Side-chain changes in a nanobody against a probable GTP pyrophosphokinase

A binder for this site must cover a largely helical surface of mixed chemistry. Alanines, which offer little relief, lie among larger nonpolar groups and charged side chains, so the problem is to exclude water from the hydrocarbon without stranding a charge. The target is a probable GTP pyrophosphokinase from Rhodobacterales, or possibly one domain of it, and the binder is a nanobody. All structures and effects described here come from computation, not experiment.

Target sequence: MGQIGKAFELALAAHAGQSDRAGAPYIGHVARVAASIPDGPDAETAQVVALLHDVVEDTDVTLETIEREFGPGIAATVDALTHREDEPPEDYHARIKADPLAITVKCADLEDNSDPARLAVLPDVTRKRLEQKYAATRAALEE

Starting nanobody: DVQLVESGGGLVQPGGSLRLSCAASESSIIDYIMAWYRQGPGEQRELVAVIVTDGRKIYADSVKGRFTISRDNAKNMVYLLMSNLRPEDTAVYYCNRFSDTPWGQGTQVTVSS

Predicted starting complex, target first:
């Protein structure tokens, strides 16, 4: 099984039973982020990272497992995308900006999270908070 | 309750082409990601391709450049165009609306050397 197939199956199992804020299966978000990665020499690696980008943050999957199954490079980029408890936003964004592959994946992640159709089904308070958060994150990554 | 029926398999020579179809009924596929999987003799089921709601696609390394997944939401159909087929592509091919859908009977593809 190739790396993309292996990453997809790991993400599918890890996110089983999880839903996004609109109630859809969480694997849909993960797959859309991976599918939006631009063509290029690093696209396959970026797609693997995209499939795995929330498994450490949102499931019992560990960075040790990612490193064992996918190698230290992919594990380091997944780590860069994993927000740590009590980490200030500026420190988190700095870790992402230090890794070009993490930037690529985070931009794709922001695009999916910012989809007006997905945001429109949320309560107004939540939608406005997320819109502001995503705009601030996008601005920080563009600096 | 979506029902998925795979078709289009058959016997083909190496280098040949086949087009698989997945007909969905009882429920629309328009809001769902769709996938093709395959299972060779004595092998575990493996992912072949995924197509998301807006038509963007993910391919397993082994088929990239040779296979094309597509969808026709108006007809409630998913397709897999397979080109430059090789003996290792021999498998039962399944489509799925993801994780929570029971596997269908699939469609057999045999590439004879």
């Amino acid at each position: 099984m190739g790396q993309i197939g292996k990453a997809f199956e790991l993400a599918l199992a890890a996110h089983a039973g999880q839903s996004d804020r609109a109630g859809a299966p969480y694997i849909g978000h993960v797959a859309r982020v991976a599918a939006s990665i631009p063509d290029g020499p690093d696209a396959e690696t970026a797609q693997v990272v995209a499939l795995l980008h929330d498994v450490v943050e949102d499931t019992d999957v560990t960075l040790e497992t990612i490193e064992r199954e996918f190698g230290p490079g992919i594990a380091a980029t997944v780590d860069a995308l994993t927000h740590r408890e009590d980490e200030p936003p500026e420190d988190y964004h700095a870790r992402i900006k230090a890794d070009p592959l993490a930037i690529t994946v985070k931009c794709a992640d922001l695009e999916d999270n910012s989809d007006p159709a997905r945001l429109a089904v949320l309560p107004d308070v939540t939608r406005k908070r997320l819109e502001q958060k995503y705009a601030a994150t996008r601005a920080a990554l563009e600096e | 309750d979506v029902q998925l029926v795979e078709s289009g398999g058959g016997l083909v020579q190496p280098g040949g082409s086949l087009r698989l179809s997945c007909a969905a009924s009882e429920s629309s596929i328009i809001d769902y990601i769709m996938a093709w999987y395959r299972q060779g003799p004595g092998e575990q089921r493996e992912l072949v391709a995924v197509i998301v709601t807006d038509g963007r696609k993910i391919y397993a390394d082994s088929v990239k450049g040779r296979f094309t997944i597509s969808r026709d939401n108006a007809k409630n159909m998913v397709y897999l165009l397979m080109s430059n087929l090789r003996p290792e592509d021999t498998a039962v091919y399944y489509c799925n609306r993801f994780s929570d859908t029971p596997w269908g009977q699939g469609t057999q593809v045999t590439v004879s050397s």

Residues are numbered sequentially along each chain, not by an antibody scheme. At the outset, the nanobody's Leu47, Val50 and Phe98 gather around target Phe8, and its Tyr37 hydrogen-bonds to target Glu9. Its CDR2 residues Val52, Arg56 and Ile58 lie along the target helix running through Ala31 to Ser36. Each mutant is made from, and compared with, the best design so far, called the incumbent.

(1) With R56N in CDR2, predicted binding goes down. The binder's Arg56 rests against target Ala35 and Ser36 and hydrogen-bonds to the latter. The mutant cannot be placed reliably on the target, so its contacts are unknown, but asparagine plausibly lacks the reach of arginine.

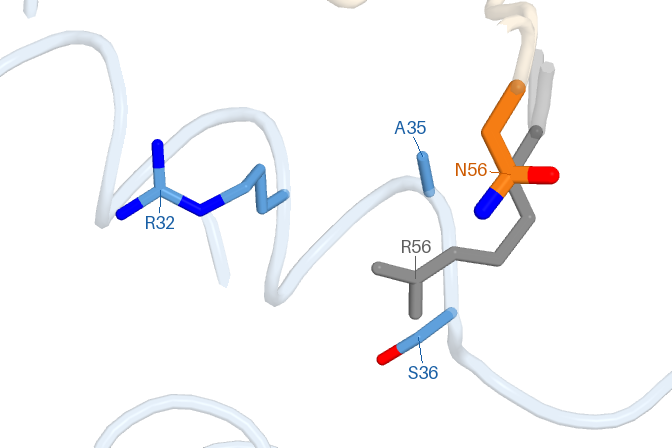
R56N beside target Arg32, Ala35 and Ser36, with the old side chain gray, the new one orange and target residues blue, as in all the close-ups. Each close-up shows one of several predicted models, with close polar atoms joined by dashes; the text counts only contacts that most of the models share.

(2) Taken on its own, V50W appears to disfavor binding strongly in the model. Val50 of CDR2 makes a nonpolar contact with target Phe8. No dependable complex emerges with tryptophan, whose indole may be too large for the space beside that ring.

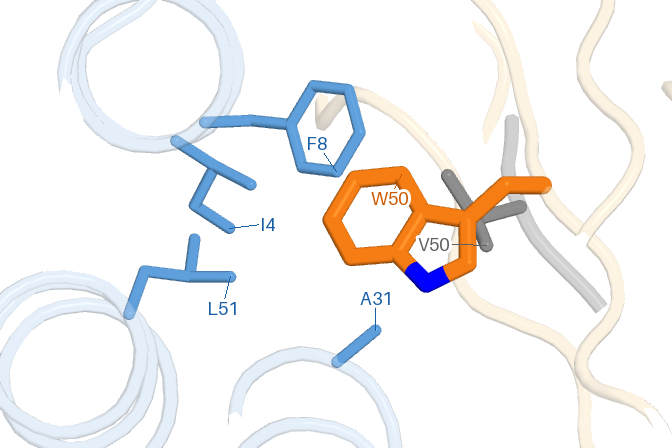
V50W with target Ile4, Phe8, Ala31 and Leu51.

(3) Edited by V50A, the nanobody is expected to bind less strongly. Its placement is again uncertain, though alanine would presumably give up some of the contact with target Phe8. With both a larger and a smaller residue faring worse, position 50 seems to need about the volume of valine.

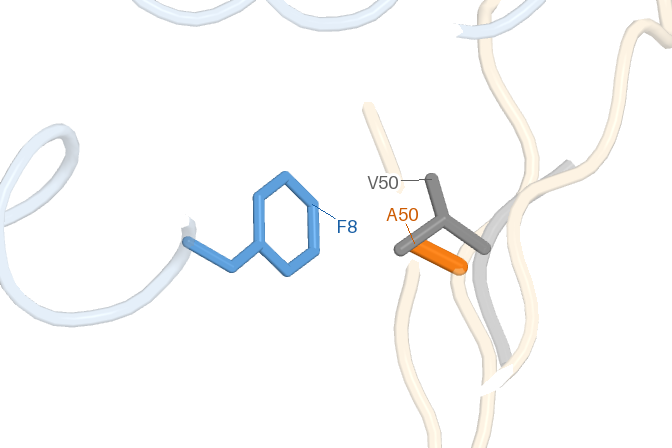
V50A next to target Phe8.

(4) If I58V is made, predicted binding is compromised. The binder's Ile58 covers target Ala31, Ala34 and Ala35. The mutant yields no trustworthy arrangement, but alanines project so little that the binder must probably supply the reach, and valine is a carbon shorter.

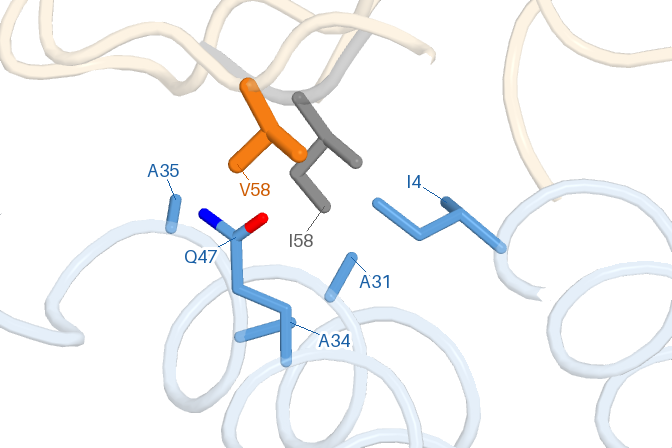
I58V with target Ile4, Ala31, Ala34, Ala35 and Gln47.

(5) With I58Y, computed binding falls sharply. Tyrosine replaces an aliphatic group on the same three target alanines with a long, rigid ring bearing a hydroxyl. A poor fit is a reasonable inference, although the complex is too uncertain to show one.

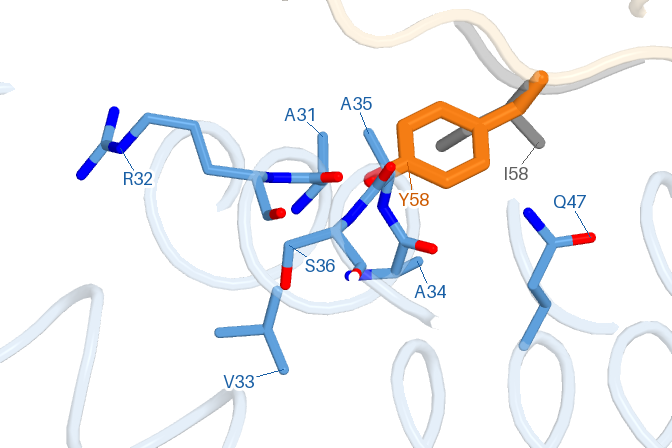
I58Y laid onto the earlier design's pose, near target Ala31, Ala34, Ala35 and Gln47.

(6) By itself, I33H is predicted to disfavor binding greatly. Ile33 of CDR1 only grazes target Ile27, Gly28 and Ala31, and the mutant has no well-defined position on the target. Such light contacts do not explain so large a loss, though a polar imidazole may suit these nonpolar neighbors poorly.

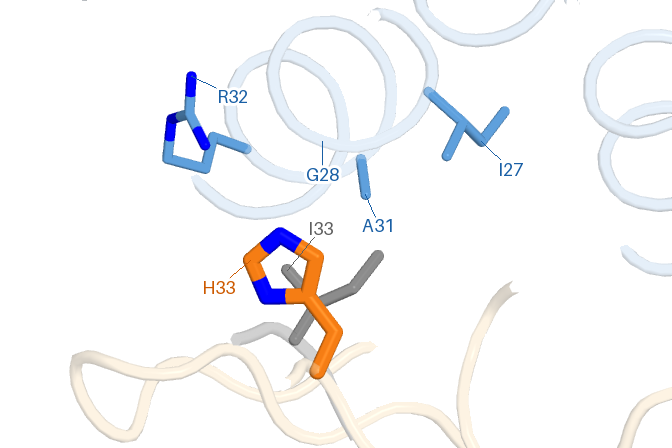
I33H with target Ile27, Gly28, Ala31 and Arg32.

(7) Edited by T53D, the nanobody is expected to bind much more strongly. Thr53 of CDR2 hardly reaches target Arg32, whereas Asp53 forms a salt bridge with it. Pairing a carboxylate with the guanidinium group evidently outweighs the contact lost between binder Ile58 and target Ala34. This mutant becomes the incumbent.

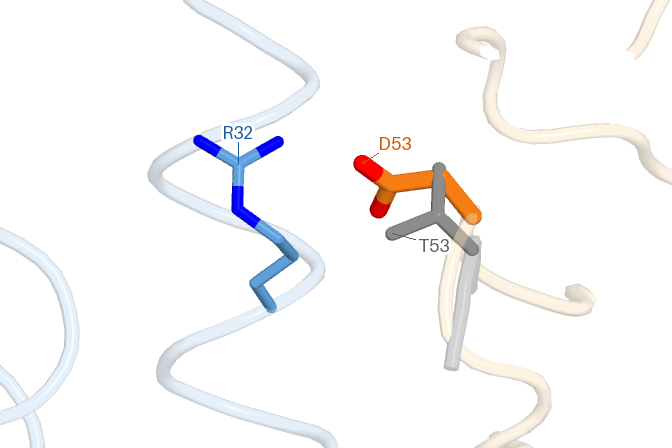
T53D beside target Arg32.

(8) If D53F follows, modelled binding is severely compromised. Phenylalanine cannot keep the salt bridge to target Arg32, and no credible complex is found. Aromatic rings can stack on arginine, but charge appears to be what counts at this position.

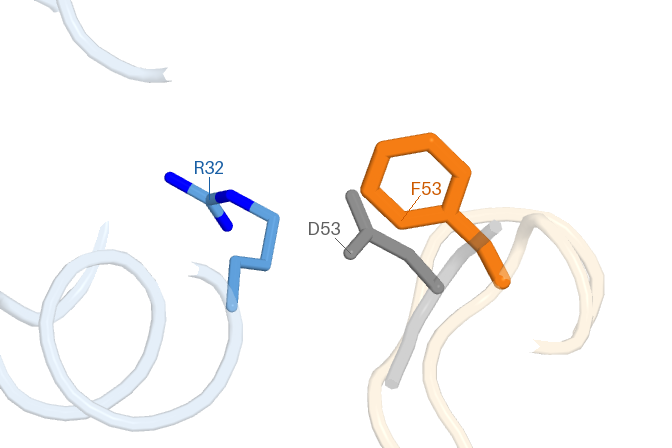
D53F beside target Arg32.

(9) With V52W, predicted binding drops steeply. Val52 of CDR2 sits against target Ala31, Arg32 and Ala35. The mutant's placement is unresolved, but a residue this close to a helix probably has no room to grow into an indole.

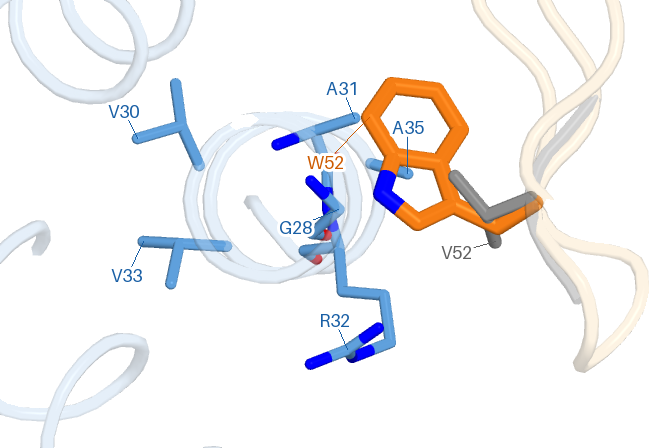
V52W laid onto the earlier design's pose, near target Gly28, Ala31, Arg32 and Ala35.

(10) Taken alone, R56Y appears in the calculation to disfavor binding heavily. In the incumbent, Arg56 lies over target Ala35 and Ser36, while the tyrosine mutant has no reliable binding geometry. Since asparagine also fares worse, the position may depend on a long, flexible chain, a positive charge, or both.

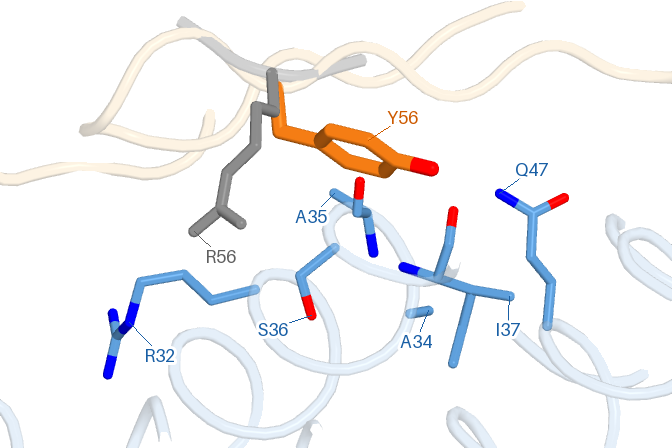
R56Y laid onto the earlier design's pose, near target Arg32, Ala35 and Ser36.

(11) Edited by I33Y/I58F, the nanobody is predicted to bind far less strongly. The binder's Ile33, by now in contact with target Phe8, Ile27 and Ala31, gives way to a tyrosine that meets only Gly28. Phe58 keeps target Ala31 and Ala35 and adds Ile4, Phe8, Ala34 and Leu51. Binder Arg56 gains a hydrogen bond to the backbone of target Arg32 but comes close to the positive charges of Arg32 and Arg118. Wider contact at one position thus does not ensure a better interface, and neither change can be blamed alone.

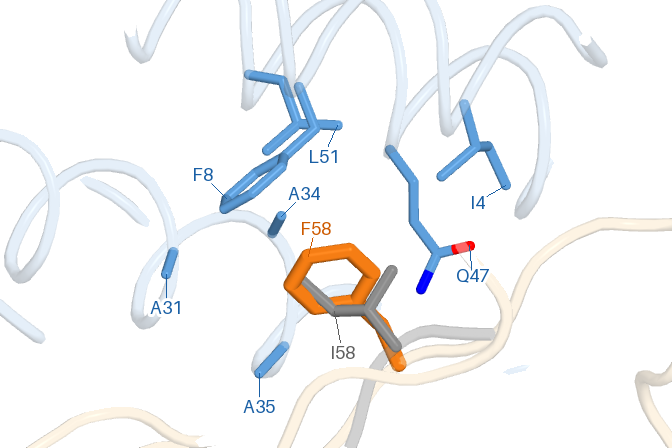
The I58F change with target Ile4, Phe8, Ala31, Ala34, Ala35 and Leu51.

(12) If I33K/S99R is made, predicted binding is badly compromised. Lysine replaces the binder's nonpolar contact with target Phe8, Ile27 and Ala31, and arginine replaces a CDR3 serine that just brushes target Pro25. The complex cannot be modelled with confidence. Burying the lysine charge could be costly, but the two effects are not separable.

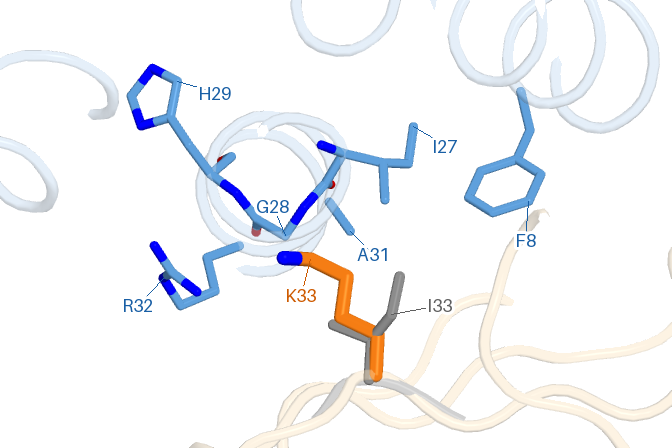
The I33K change laid onto the earlier design's pose, near target Phe8, Ile27, Gly28 and Ala31.

(13) With F98V in CDR3, predicted binding goes up. Valine touches target Phe8 and Leu12, just as phenylalanine does. Elsewhere, binder Ile58 regains target Ala34 and binder Asp61 meets target Glu44, while Ile33 loses target Ala31. The smaller side chain perhaps lets the surfaces settle together, though the contacts do not establish this. The mutant is the new incumbent.

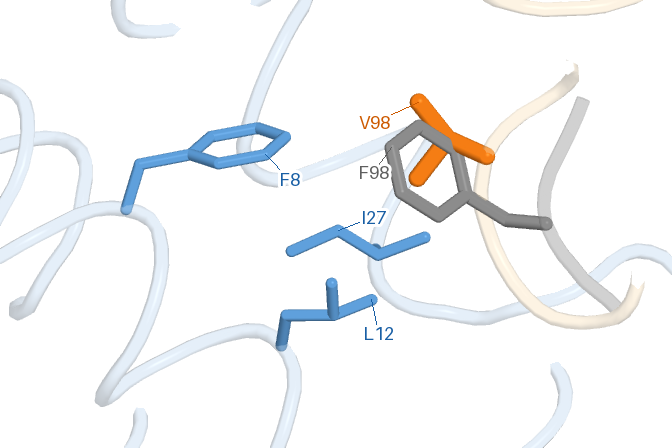
F98V with target Phe8, Leu12 and Ile27.

(14) On its own, I58L appears binding-neutral in the model. Leucine keeps target Ala34 and exchanges Ala31 and Ala35 for Ile4, Gln47 and Leu51. The two isomers seem to bury comparable surface in different directions, and the incumbent retains Ile58.

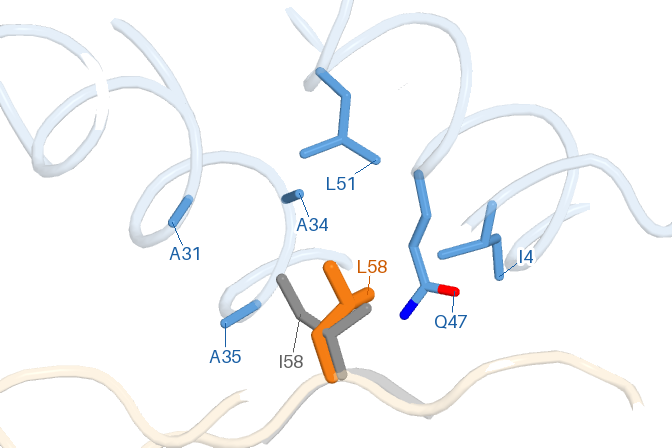
I58L with target Ile4, Ala31, Ala34, Ala35, Gln47 and Leu51.

(15) Edited by I33G, the nanobody is expected to bind much less strongly. Ile33 here touches target Ile27 and Gly28, whereas glycine makes no lasting contact. Binder Tyr37 also loses its close fit against target Glu9, and Val98 loses target Leu12. The isoleucine may therefore help to seat other parts of the interface, which would also account for its sensitivity to histidine.

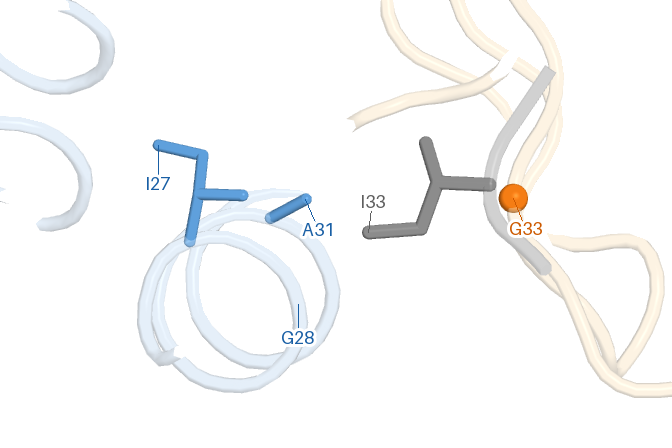
I33G with target Ile27, Gly28 and Ala31.

(16) If V52T/I58L is made, predicted binding is improved. Thr52 keeps target Ala31 and Arg32 but releases Ala35, and Leu58 again meets Ile4, Ala34, Gln47 and Leu51. Binder Arg56 now rests on target Arg32 and forms a salt bridge with Asp112, although binder Asp54 approaches the like charge of target Asp115. Because I58L alone is neutral, the gain points to V52T, either by itself or in concert with leucine. Threonine preserves the shape of valine while adding a hydroxyl, which may suit this charged neighborhood. Both changes pass into the incumbent.

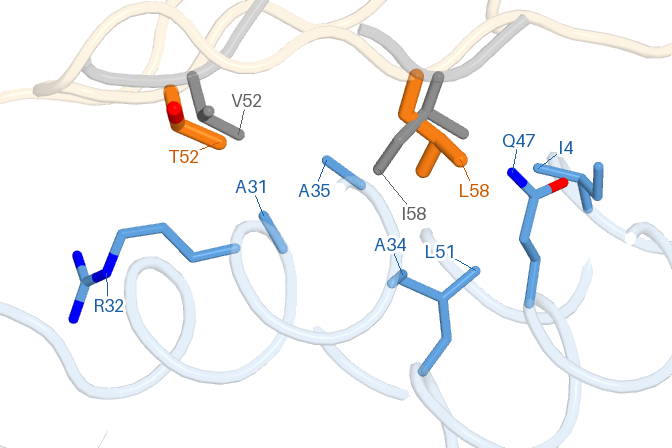
V52T/I58L with target Ile4, Ala31, Arg32, Ala34, Ala35, Gln47 and Leu51.

(17) With L58T, computed binding goes down a long way. Leucine fits against target Ile4, Ala34, Gln47 and Leu51, whereas threonine only skims Ile4, Ala34, Ala35 and Gln47. Like valine, it is probably too short, and its hydroxyl offers little to a mostly nonpolar patch.

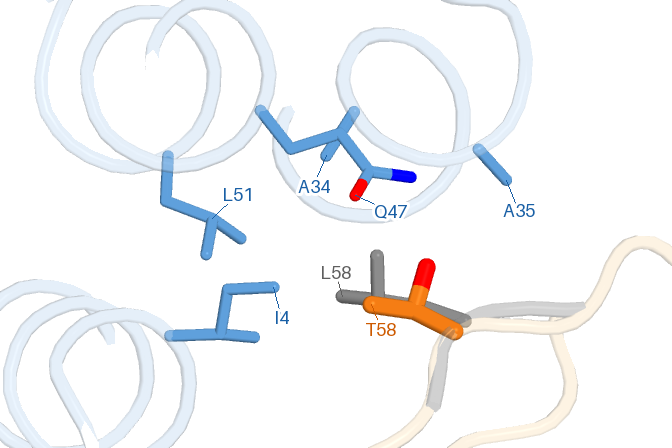
L58T with target Ile4, Ala34, Ala35, Gln47 and Leu51.

(18) Taken together, the changes R56F/L58Y are predicted to disfavor binding strongly. They remove the binder's salt bridge to target Asp112 and the leucine that reaches target Ile4 and Leu51, and no convincing complex results. Relieving the possible repulsion between binder Arg56 and target Arg32 and Arg118 evidently does not compensate. The loss cannot be apportioned, but it agrees with the earlier tyrosine mutants at both positions.

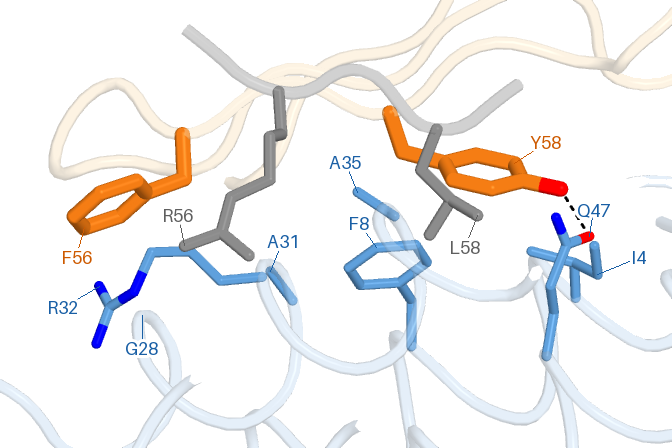
R56F/L58Y with target Ile4, Phe8, Ala31, Arg32, Ala35 and Gln47.

The best design overall is mutant 16, which carries V52T/T53D/I58L/F98V. It is predicted to bind far better than the starting nanobody, and its interface is modelled with confidence.

Final nanobody: DVQLVESGGGLVQPGGSLRLSCAASESSIIDYIMAWYRQGPGEQRELVAVITDDGRKLYADSVKGRFTISRDNAKNMVYLLMSNLRPEDTAVYYCNRVSDTPWGQGTQVTVSS

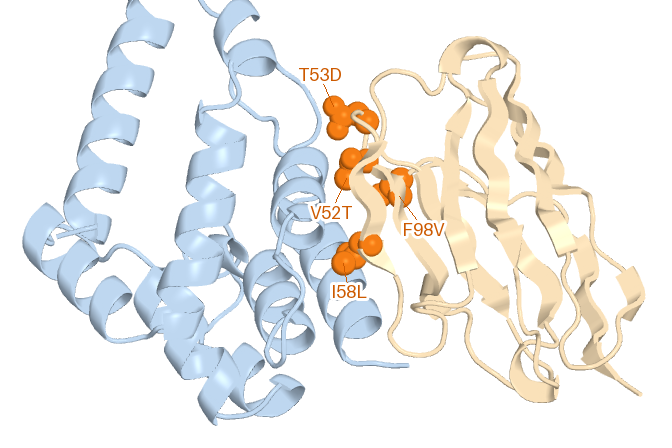
The whole final complex, with the target pale blue, the binder pale orange and the side chains that differ from the start as orange spheres.

For this target, the predictions favor a nonpolar core of moderately sized side chains. Binder Ile33, Leu47, Val50 and Val98 surround target Phe8, with valine preferred to phenylalanine at 98. Position 58 is best served by leucine or isoleucine, and position 52 by a small branched residue, with threonine favored alongside Leu58.

Around this core, the predictions favor complementary charges. The largest modelled gain comes from binder Asp53 pairing with target Arg32. In the final complex, binder Arg56 also pairs with target Asp112 and binder Asp54 with target Arg118, while Tyr37 and Lys64 hydrogen-bond to target Glu9 and Gln47, respectively. Of these additional partners, only Arg56 is tested by substitution. Some like charges remain close, including binder Asp61 and target Glu44, at an unknown cost.

The changes to avoid, on these predictions, are aromatic residues at binder positions 50, 52, 53, 56 and 58, shortened side chains at 50, 56 and 58, and replacement of Ile33, even though its own contacts look modest.